The binder, an antibody Fv, covers a mostly helical patch on a winged helix-turn-helix DNA-binding protein from Enterocloster lavalensis. All structures here are predicted, and every effect on binding is computed from them rather than measured.

Target: MFRRTAIGTNGISETKNETDDTKETIALSLIRENPAITQKEIKEKMGISLVTVKRLMANLQKSGRIQRKGSSRSGTWQVEEPKD

Starting binder: VH: EVQLVESGPALVKPTQTLTLTCSFSGFSLSTSNVAVSWIRQPPGKALEWLALIVDTEDLYYITYSSSLKTRLTISKDTSKSQVVLTMTNMDPVDTATYYCARATVFTRSSGFVADLWGRGTLVTVSS VL: QPVLTQPPSASGTPGQRVTISCSGSSSYMGRSRVSWYQQVPGTAPKLLIYGNNKRPSGVPDRFSGSKSATSASLAISGLQSEDEADYYCAASGNSPSNIAVFGGGTKLTVL

Folding the sequences together gives this model.
Amino acid sequence: MFRRTAIGTNGISETKNETDDTKETIALSLIRENPAITQKEIKEKMGISLVTVKRLMANLQKSGRIQRKGSSRSGTWQVEEPKD
Amino acid sequence: EVQLVESGPALVKPTQTLTLTCSFSGFSLSTSNVAVSWIRQPPGKALEWLALIVDTEDLYYITYSSSLKTRLTISKDTSKSQVVLTMTNMDPVDTATYYCARATVFTRSSGFVADLWGRGTLVTVSS
Amino acid sequence: QPVLTQPPSASGTPGQRVTISCSGSSSYMGRSRVSWYQQVPGTAPKLLIYGNNKRPSGVPDRFSGSKSATSASLAISGLQSEDEADYYCAASGNSPSNIAVFGGGTKLTVL
């Protein structure tokens, strides 16, 4: 079977947009470790722009992977785990 | 053509700092989803993950094994296509083969994947 | 610190199908993607399976993987003498300090 793969993947088949998928996965890991993590802390730990952090967080919320919990000024995040 | 090669001292005395270099060729760390990870294996024992670095144009992320993080530092030397690991306060229990690996990490479908490994370098810690 | 448990050894005869398990807590394994590595003694590990059940190109299709909430399994069908090696599972962690956790390894003997 002839198939195009990403350069440098050593036989692993990956699709485009791997950079955003990686950033979202790292952000989820940080949120799981600290549900009260702020966007500024995420920015600092990942070395990315605050605009990018806001985009990642919005995407995670839109896809149902995180949701905001709490009613105070600073609530916390809940990470939604996939079933099965 | 695509490879990683570990280098560093074969023998280290207890309390000394170990410095290991991973030299890589045939790929660029500026490519998204590519990281370098260090893994070690004591003789006759299991693999143990140590550290990972992603250092691309638009993502900088470093992380360490929780049990060893106070002793480890990982960095990239962009000008030489190298990643460097230091480990302080070496002890005979740290005797192991040290591998560097290219990782495709943090994808939703794949998780951590070490898809290319160096041949490893044995570091013996002995007085 | 999460633990992935593998049987320390497994064995089979040529042509048989063998499986190697990799177990962990549901809180860890249920959120993890698993990869499998083959290590022939004296050599570096080599990727066999990623993303629970995906095979890199160049890996024979007699190697397959599966995963449930608490375990992963590597299956080797049509066992061959060159399959004699150590096999490690690895899983992605749930936090920055647990990016990758390896199982203890399984020594497979081909009788």

H: and L: mark heavy- and light-chain residues, numbered sequentially along each chain. Residues without a prefix belong to the target.

At the start, the helix running from T22 to E33 lies across the binding site. H:L59, H:Y61 and H:F106 gather around I26, H:D58 forms a salt bridge with K23, and H:Y60 bonds to the backbone of M46. L:P96 rests on S29, L30 and E33, and L:R31 pairs with E81. Each candidate is built on, and compared with, the best design so far, called the parent.

## Candidate 1: CDR-H1

What does H:S32→Q do?

Prediction: It ranks level with the parent, which stays. Glutamine has a longer reach for hydrogen bonds, but like serine it finds no lasting partner on the target, although the pose moves.

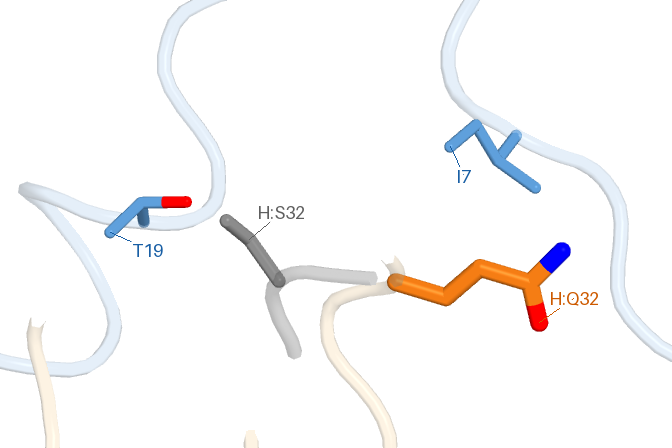
H:S32→Q near I7 and T19, with the old side chain in gray, the new one in orange and target residues in blue. Here and below, any dashes link polar atoms that lie close in one sampled model; only those that persist from model to model count as bonds in the text.

## Candidate 2: three loops

How does H:S32→R + H:Y61→N + L:R31→S fare?

Prediction: It scores far below the parent and is dropped. The model cannot place it reliably, so only the old contacts offer clues. Asparagine removes the ring that lies against I26, and serine removes the charge that pairs with E81. Either loss could matter, as could the new arginine.

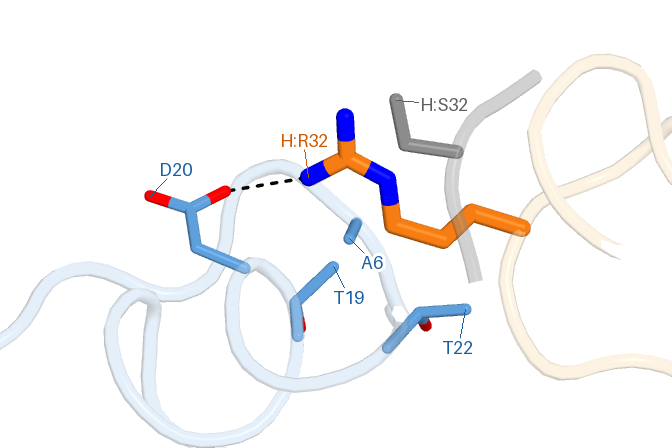
H:S32→R, shown with A6, T19, D20 and T22.

## Candidate 3: the heavy-chain loops

What follows from H:S32→G + H:Y61→Q + H:F106→I?

Prediction: Computed binding falls sharply, and the parent stays. No dependable pose emerges. Both aromatic rings beside I26 are gone, including that of H:F106, which also covers T22 and T25. Candidate 2 likewise makes H:Y61 polar and non-aromatic, suggesting that I26 needs hydrophobic cover, though neither candidate isolates that change.

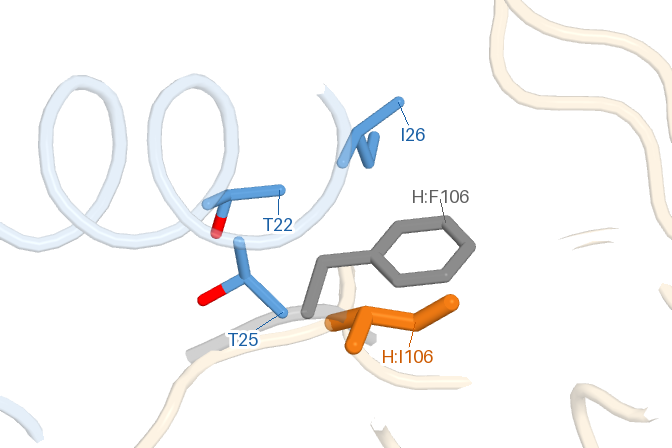
H:F106→I beside T22, T25 and I26.

## Candidate 4: CDR-L3

What is the effect of L:N94→D?

Prediction: Computed binding hardly moves, so the change is not kept. Aspartate retains asparagine's contact with R32 and adds a salt bridge. The pose also shifts, and H:N33 trades its hydrogen bond to T22 for contact with T19. That trade may offset the gain, or an exposed charge pair may simply be worth little.

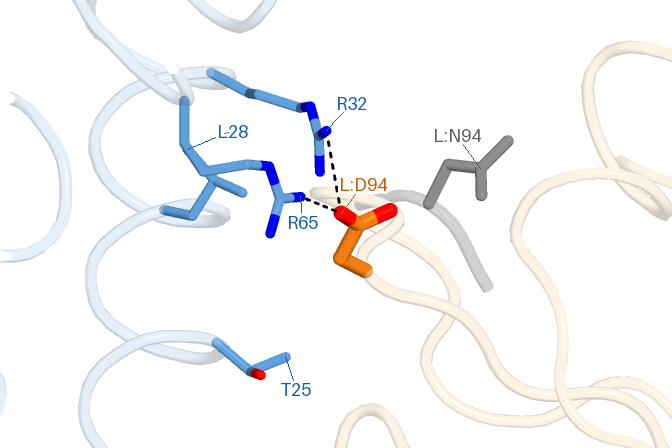
L:N94→D with T25, L28, R32 and R65, the old binder overlaid on the new pose.

## Candidate 5: CDR-H1 and CDR-L3

Where does H:N33→H + L:N94→G rank?

Prediction: About even with the parent, which remains. Histidine lies against T19 and hydrogen-bonds to it, replacing asparagine's bond to T22. Glycine gives up the contact with R32. Elsewhere, H:Y61 reaches L30 while H:F106 leaves I26. Neither asparagine appears essential.

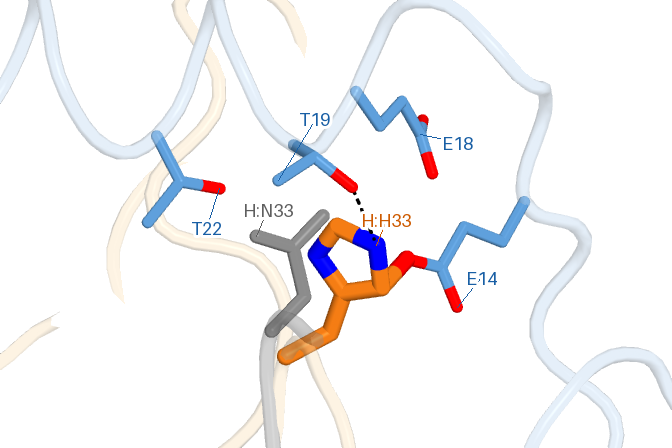
H:N33→H among E14, E18, T19 and T22.

## Candidate 6: CDR-L3

What happens with L:S95→Y?

Prediction: No real difference in affinity is expected, and serine stays. It only grazes S29 and E33, and the much larger tyrosine only grazes S29 and R32. As the pose adjusts, H:V105 meets T22, and L:P96 leaves S29 and L30 for R32. The ring seems to rearrange contacts without finding a place to settle.

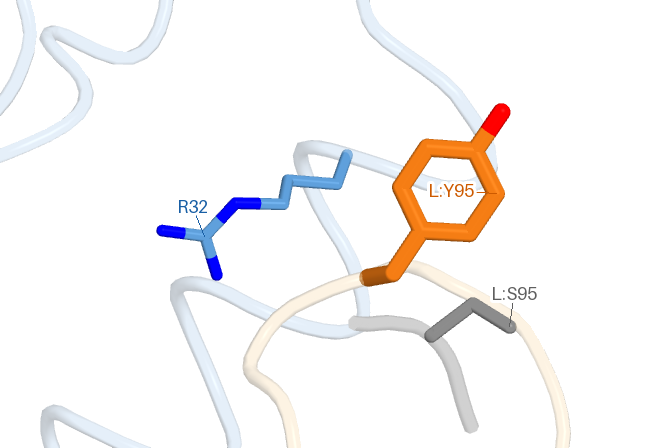
L:S95→Y near R32, with the old binder superimposed on the new pose.

## Candidate 7: CDR-H1

How does the model judge H:N33→L?

Prediction: It scores much like the parent and is set aside. Leucine's side chain cannot hydrogen-bond to T22. It lies against E14 and E18 instead, with a backbone hydrogen bond to E14. With histidine also tolerated, this position looks permissive.

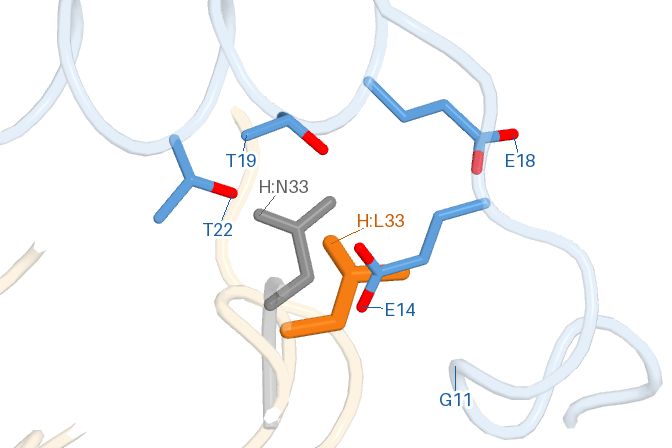
H:N33→L, shown with G11, E14, E18, T19 and T22.

## Candidate 8: CDR-H1 and CDR-H3

What comes of H:S32→H + H:V105→I + H:F106→Y?

Prediction: The ranking is essentially unchanged, and the parent stands. In a shifted pose, histidine gains contact with T19, while isoleucine, like valine, just brushes T22. Tyrosine only skims T22 and T25, where phenylalanine fits closely and also reaches I26. That close fit is apparently replaceable, at least alongside these other changes.

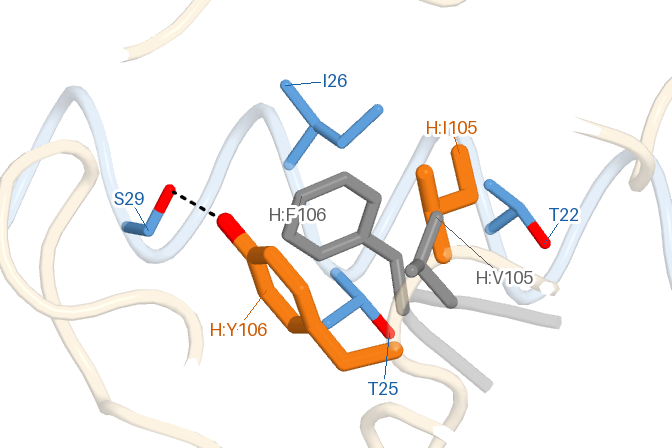
H:F106→Y and H:V105→I next to T22, T25, I26 and S29.

## Candidate 9: both chains

How does H:S110→G + L:M29→L + L:P96→S compare?

Prediction: It is less likely to bind, by the model, and is discarded. Its pose is uncertain. Of the residues replaced, only L:P96 has steady target contacts, with S29, L30 and E33. Losing its rigid, nonpolar ring is a plausible cause, but the other changes could disturb their loops.

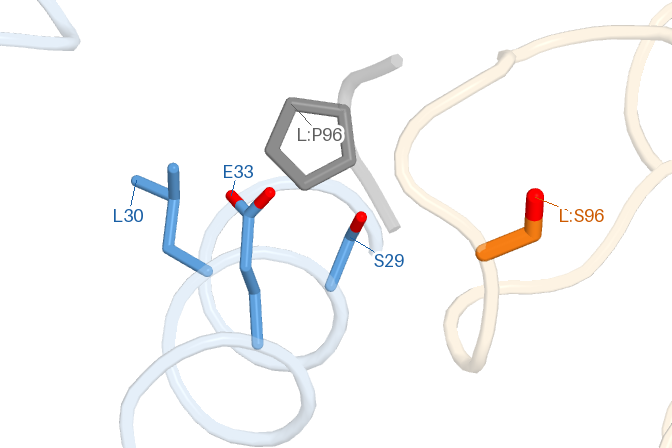
L:P96→S with S29, L30 and E33, the candidate laid onto the parent's pose.

## Candidate 10: CDR-H3 and CDR-L2

What do H:V113→F + L:S57→N do together?

Prediction: Computed binding holds roughly steady, and neither is kept. Both positions go from no stable contact to a glancing one, phenylalanine with I12 and asparagine with G11. The pose moves, bringing H:V105 onto T22 and H:T107 onto E18. L:N94 gains a backbone hydrogen bond to R32, while H:N33 loses its bond to T22.

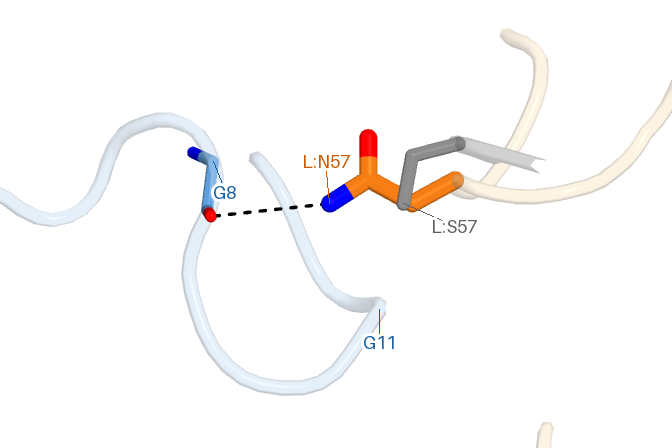
L:S57→N near G8 and G11, with the old binder placed over the new pose.

## Candidate 11: CDR-H3 and CDR-L3

What is the result of H:R108→S + H:F112→W + L:G93→D?

Prediction: It ranks better and becomes the parent. H:R108 presses a positive charge against R65, whereas the small, neutral serine only brushes T25, probably relieving repulsion. Aspartate makes a backbone hydrogen bond to R32 that glycine lacks, and L:S97 now hydrogen-bonds to E33. Tryptophan, like phenylalanine, has no steady target contact at this stage. The credit belongs to the set as a whole.

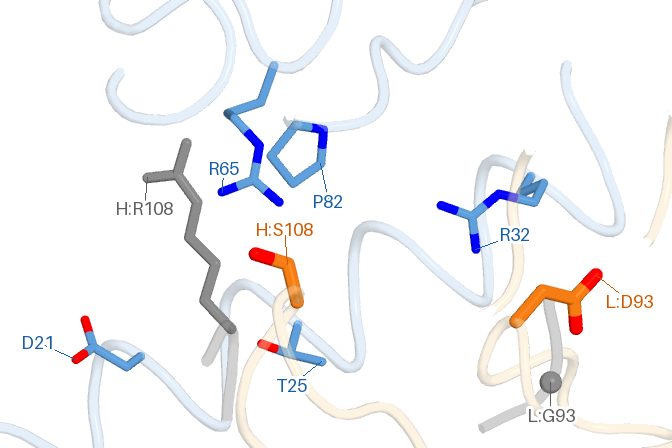
H:R108→S and L:G93→D, shown with D21, T25, R32, R65 and P82.

## Candidate 12: CDR-H2

Where does H:L59→E + H:Y60→L land?

Prediction: Far below the parent, which is retained. The model finds no trustworthy pose. H:L59 sits among I26, M46 and the long side chain of K23, a largely nonpolar spot where burying a carboxylate would be costly. H:Y60 bonds to M46 through its backbone, which leucine could also do in principle. Glutamate is therefore the likelier cause.

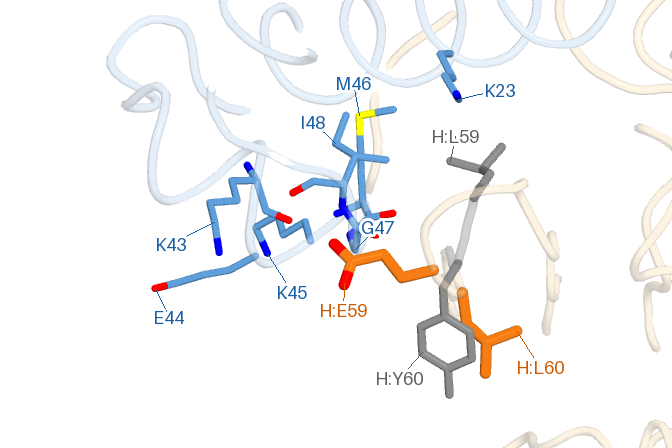
H:L59→E and H:Y60→L near K23 and the stretch from K43 to I48, the candidate overlaid on the parent's pose.

## Candidate 13: CDR-H2 and CDR-H3

How does H:Y60→H + H:S110→H fare?

Prediction: Computed binding goes up, and both changes carry forward. H:H60 keeps the backbone pairing with M46, extends it to G47 and rests against that glycine. The smaller ring may let the backbones approach more closely. H:H110 lightly touches I12 and S13, where serine has no steady contact. Position 60 offers the clearer explanation, though it is not tested alone.

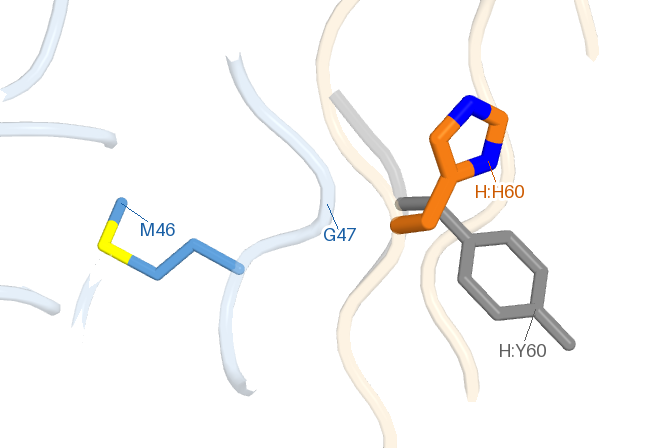
H:Y60→H beside M46 and G47.

## Candidate 14: CDR-H2 and CDR-L3

What follows from H:D58→W + L:P96→F?

Prediction: The pair is expected to reduce affinity greatly and is rejected. Tryptophan lies against T19, T22 and K23, but loses aspartate's salt bridge and backbone hydrogen bond to K23. Phenylalanine contacts L30 and E33 in place of proline's S29 and E33. The pose shifts, and L:Y50 leaves I12. Added bulk seems a poor substitute for the charge pair, the proline's shape, or both.

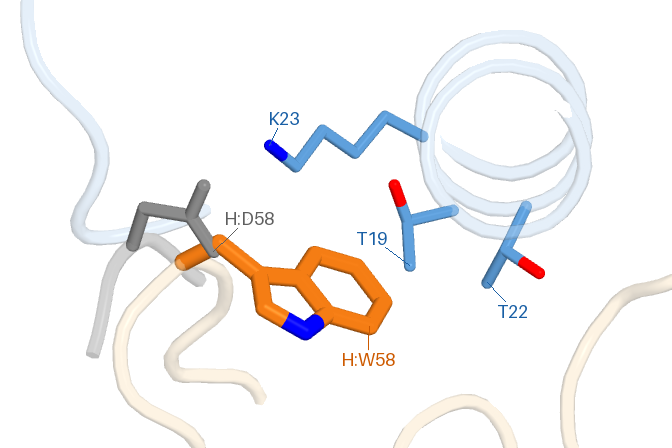
H:D58→W against T19, T22 and K23.

## Candidate 15: CDR-H3

What does H:A114→L do?

Prediction: It scores above the parent and takes its place. Neither alanine nor leucine has a steady target contact, so the effect is presumably indirect, perhaps through reshaping CDR-H3. In the new pose, H:L59 gains T22 and H:V105 settles on D21 and T25. Meanwhile, H:F106 releases T25 and I26, and L:N94 no longer lies against T25.

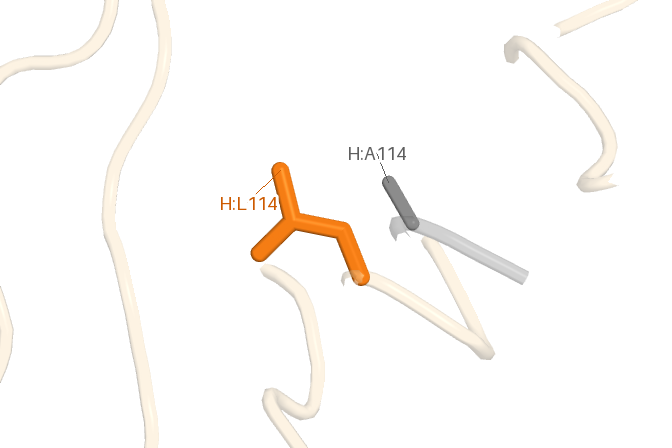
H:A114→L, with no target residue near enough to draw.

## Candidate 16: CDR-L2

What about L:S57→N on its own?

Prediction: It ties, near enough, with the parent and is not adopted. Neither small polar side chain holds on to the target, in keeping with the marginal role of this position in candidate 10.

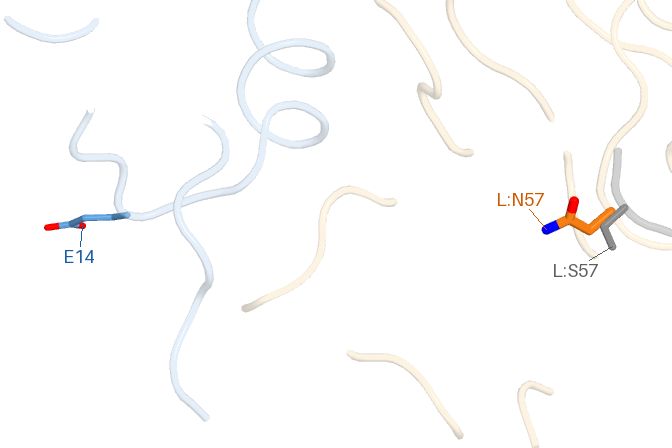
L:S57→N, shown with E14.

## Candidate 17: CDR-L2

How does L:N53→S rank?

Prediction: About the same, so the parent stays. The pose shifts, but the position makes no lasting target contact with either residue, and shortening it has no evident benefit.

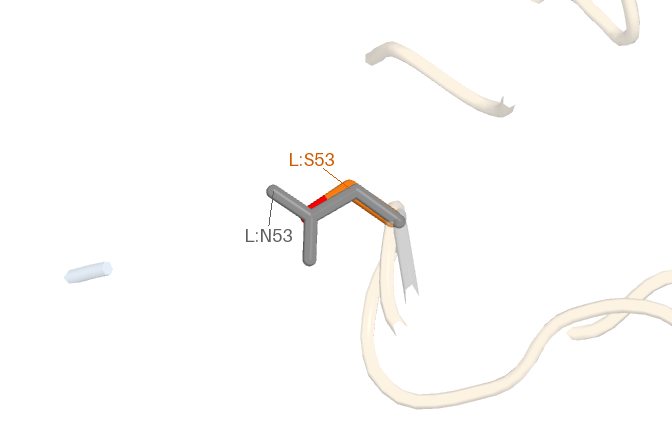
L:N53→S, with the old binder overlaid on the new pose and no target residue close enough to show.

## The resulting design

Candidate 15 is the best overall. It carries H:Y60→H + H:R108→S + H:S110→H + H:F112→W + H:A114→L + L:G93→D. Its computed binding is far above that of the starting binder, and its interface is modelled with confidence.

Final binder: VH: EVQLVESGPALVKPTQTLTLTCSFSGFSLSTSNVAVSWIRQPPGKALEWLALIVDTEDLHYITYSSSLKTRLTISKDTSKSQVVLTMTNMDPVDTATYYCARATVFTSSHGWVLDLWGRGTLVTVSS VL: QPVLTQPPSASGTPGQRVTISCSGSSSYMGRSRVSWYQQVPGTAPKLLIYGNNKRPSGVPDRFSGSKSATSASLAISGLQSEDEADYYCAASDNSPSNIAVFGGGTKLTVL

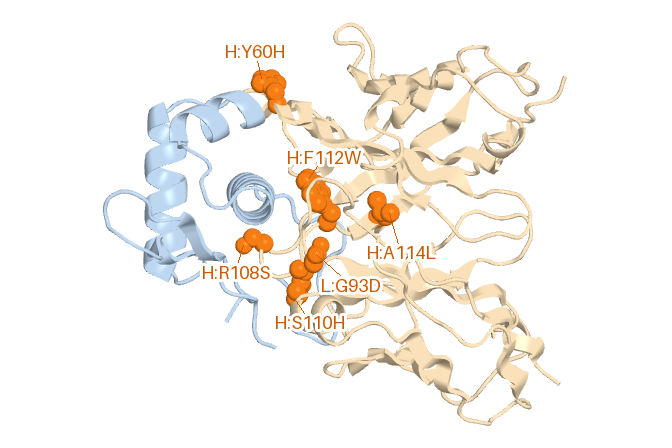
The whole final complex, with the target in pale blue, the binder in pale orange and side chains that differ from the start as orange spheres.

## What this target wants

The predictions favor hydrophobic cover over T22, T25 and I26. In the final design, H:L59, H:Y61, H:V105 and H:W112 provide it, with the tryptophan on the patch first held by H:F106. H:L59 also reaches M46 and I48. Leucine at H:114 appears to help from outside the interface, and is the only gain traced to a single change.

Around this core, they favor an acid at H:58 for K23 and histidine at H:60, pairing with the M46 backbone and resting on G47. H:108 suits a small, neutral, polar residue, and its serine ends up hydrogen-bonded to D21, E24 and R65. In the light chain, L:D93 bonds to R32, the compact L:P96 lies on S29 and E33, and L:R31, L:R33 and L:N52 meet the tail from E81 to D84.

The changes to avoid, all inferred from combined changes, are a charge at H:59, a small polar replacement for H:Y61, bulk in place of the H:D58 charge, loss of L:P96, and a positive charge facing R65. The substitutions tried at H:33, L:53, L:57, L:94 and L:95 make little predicted difference.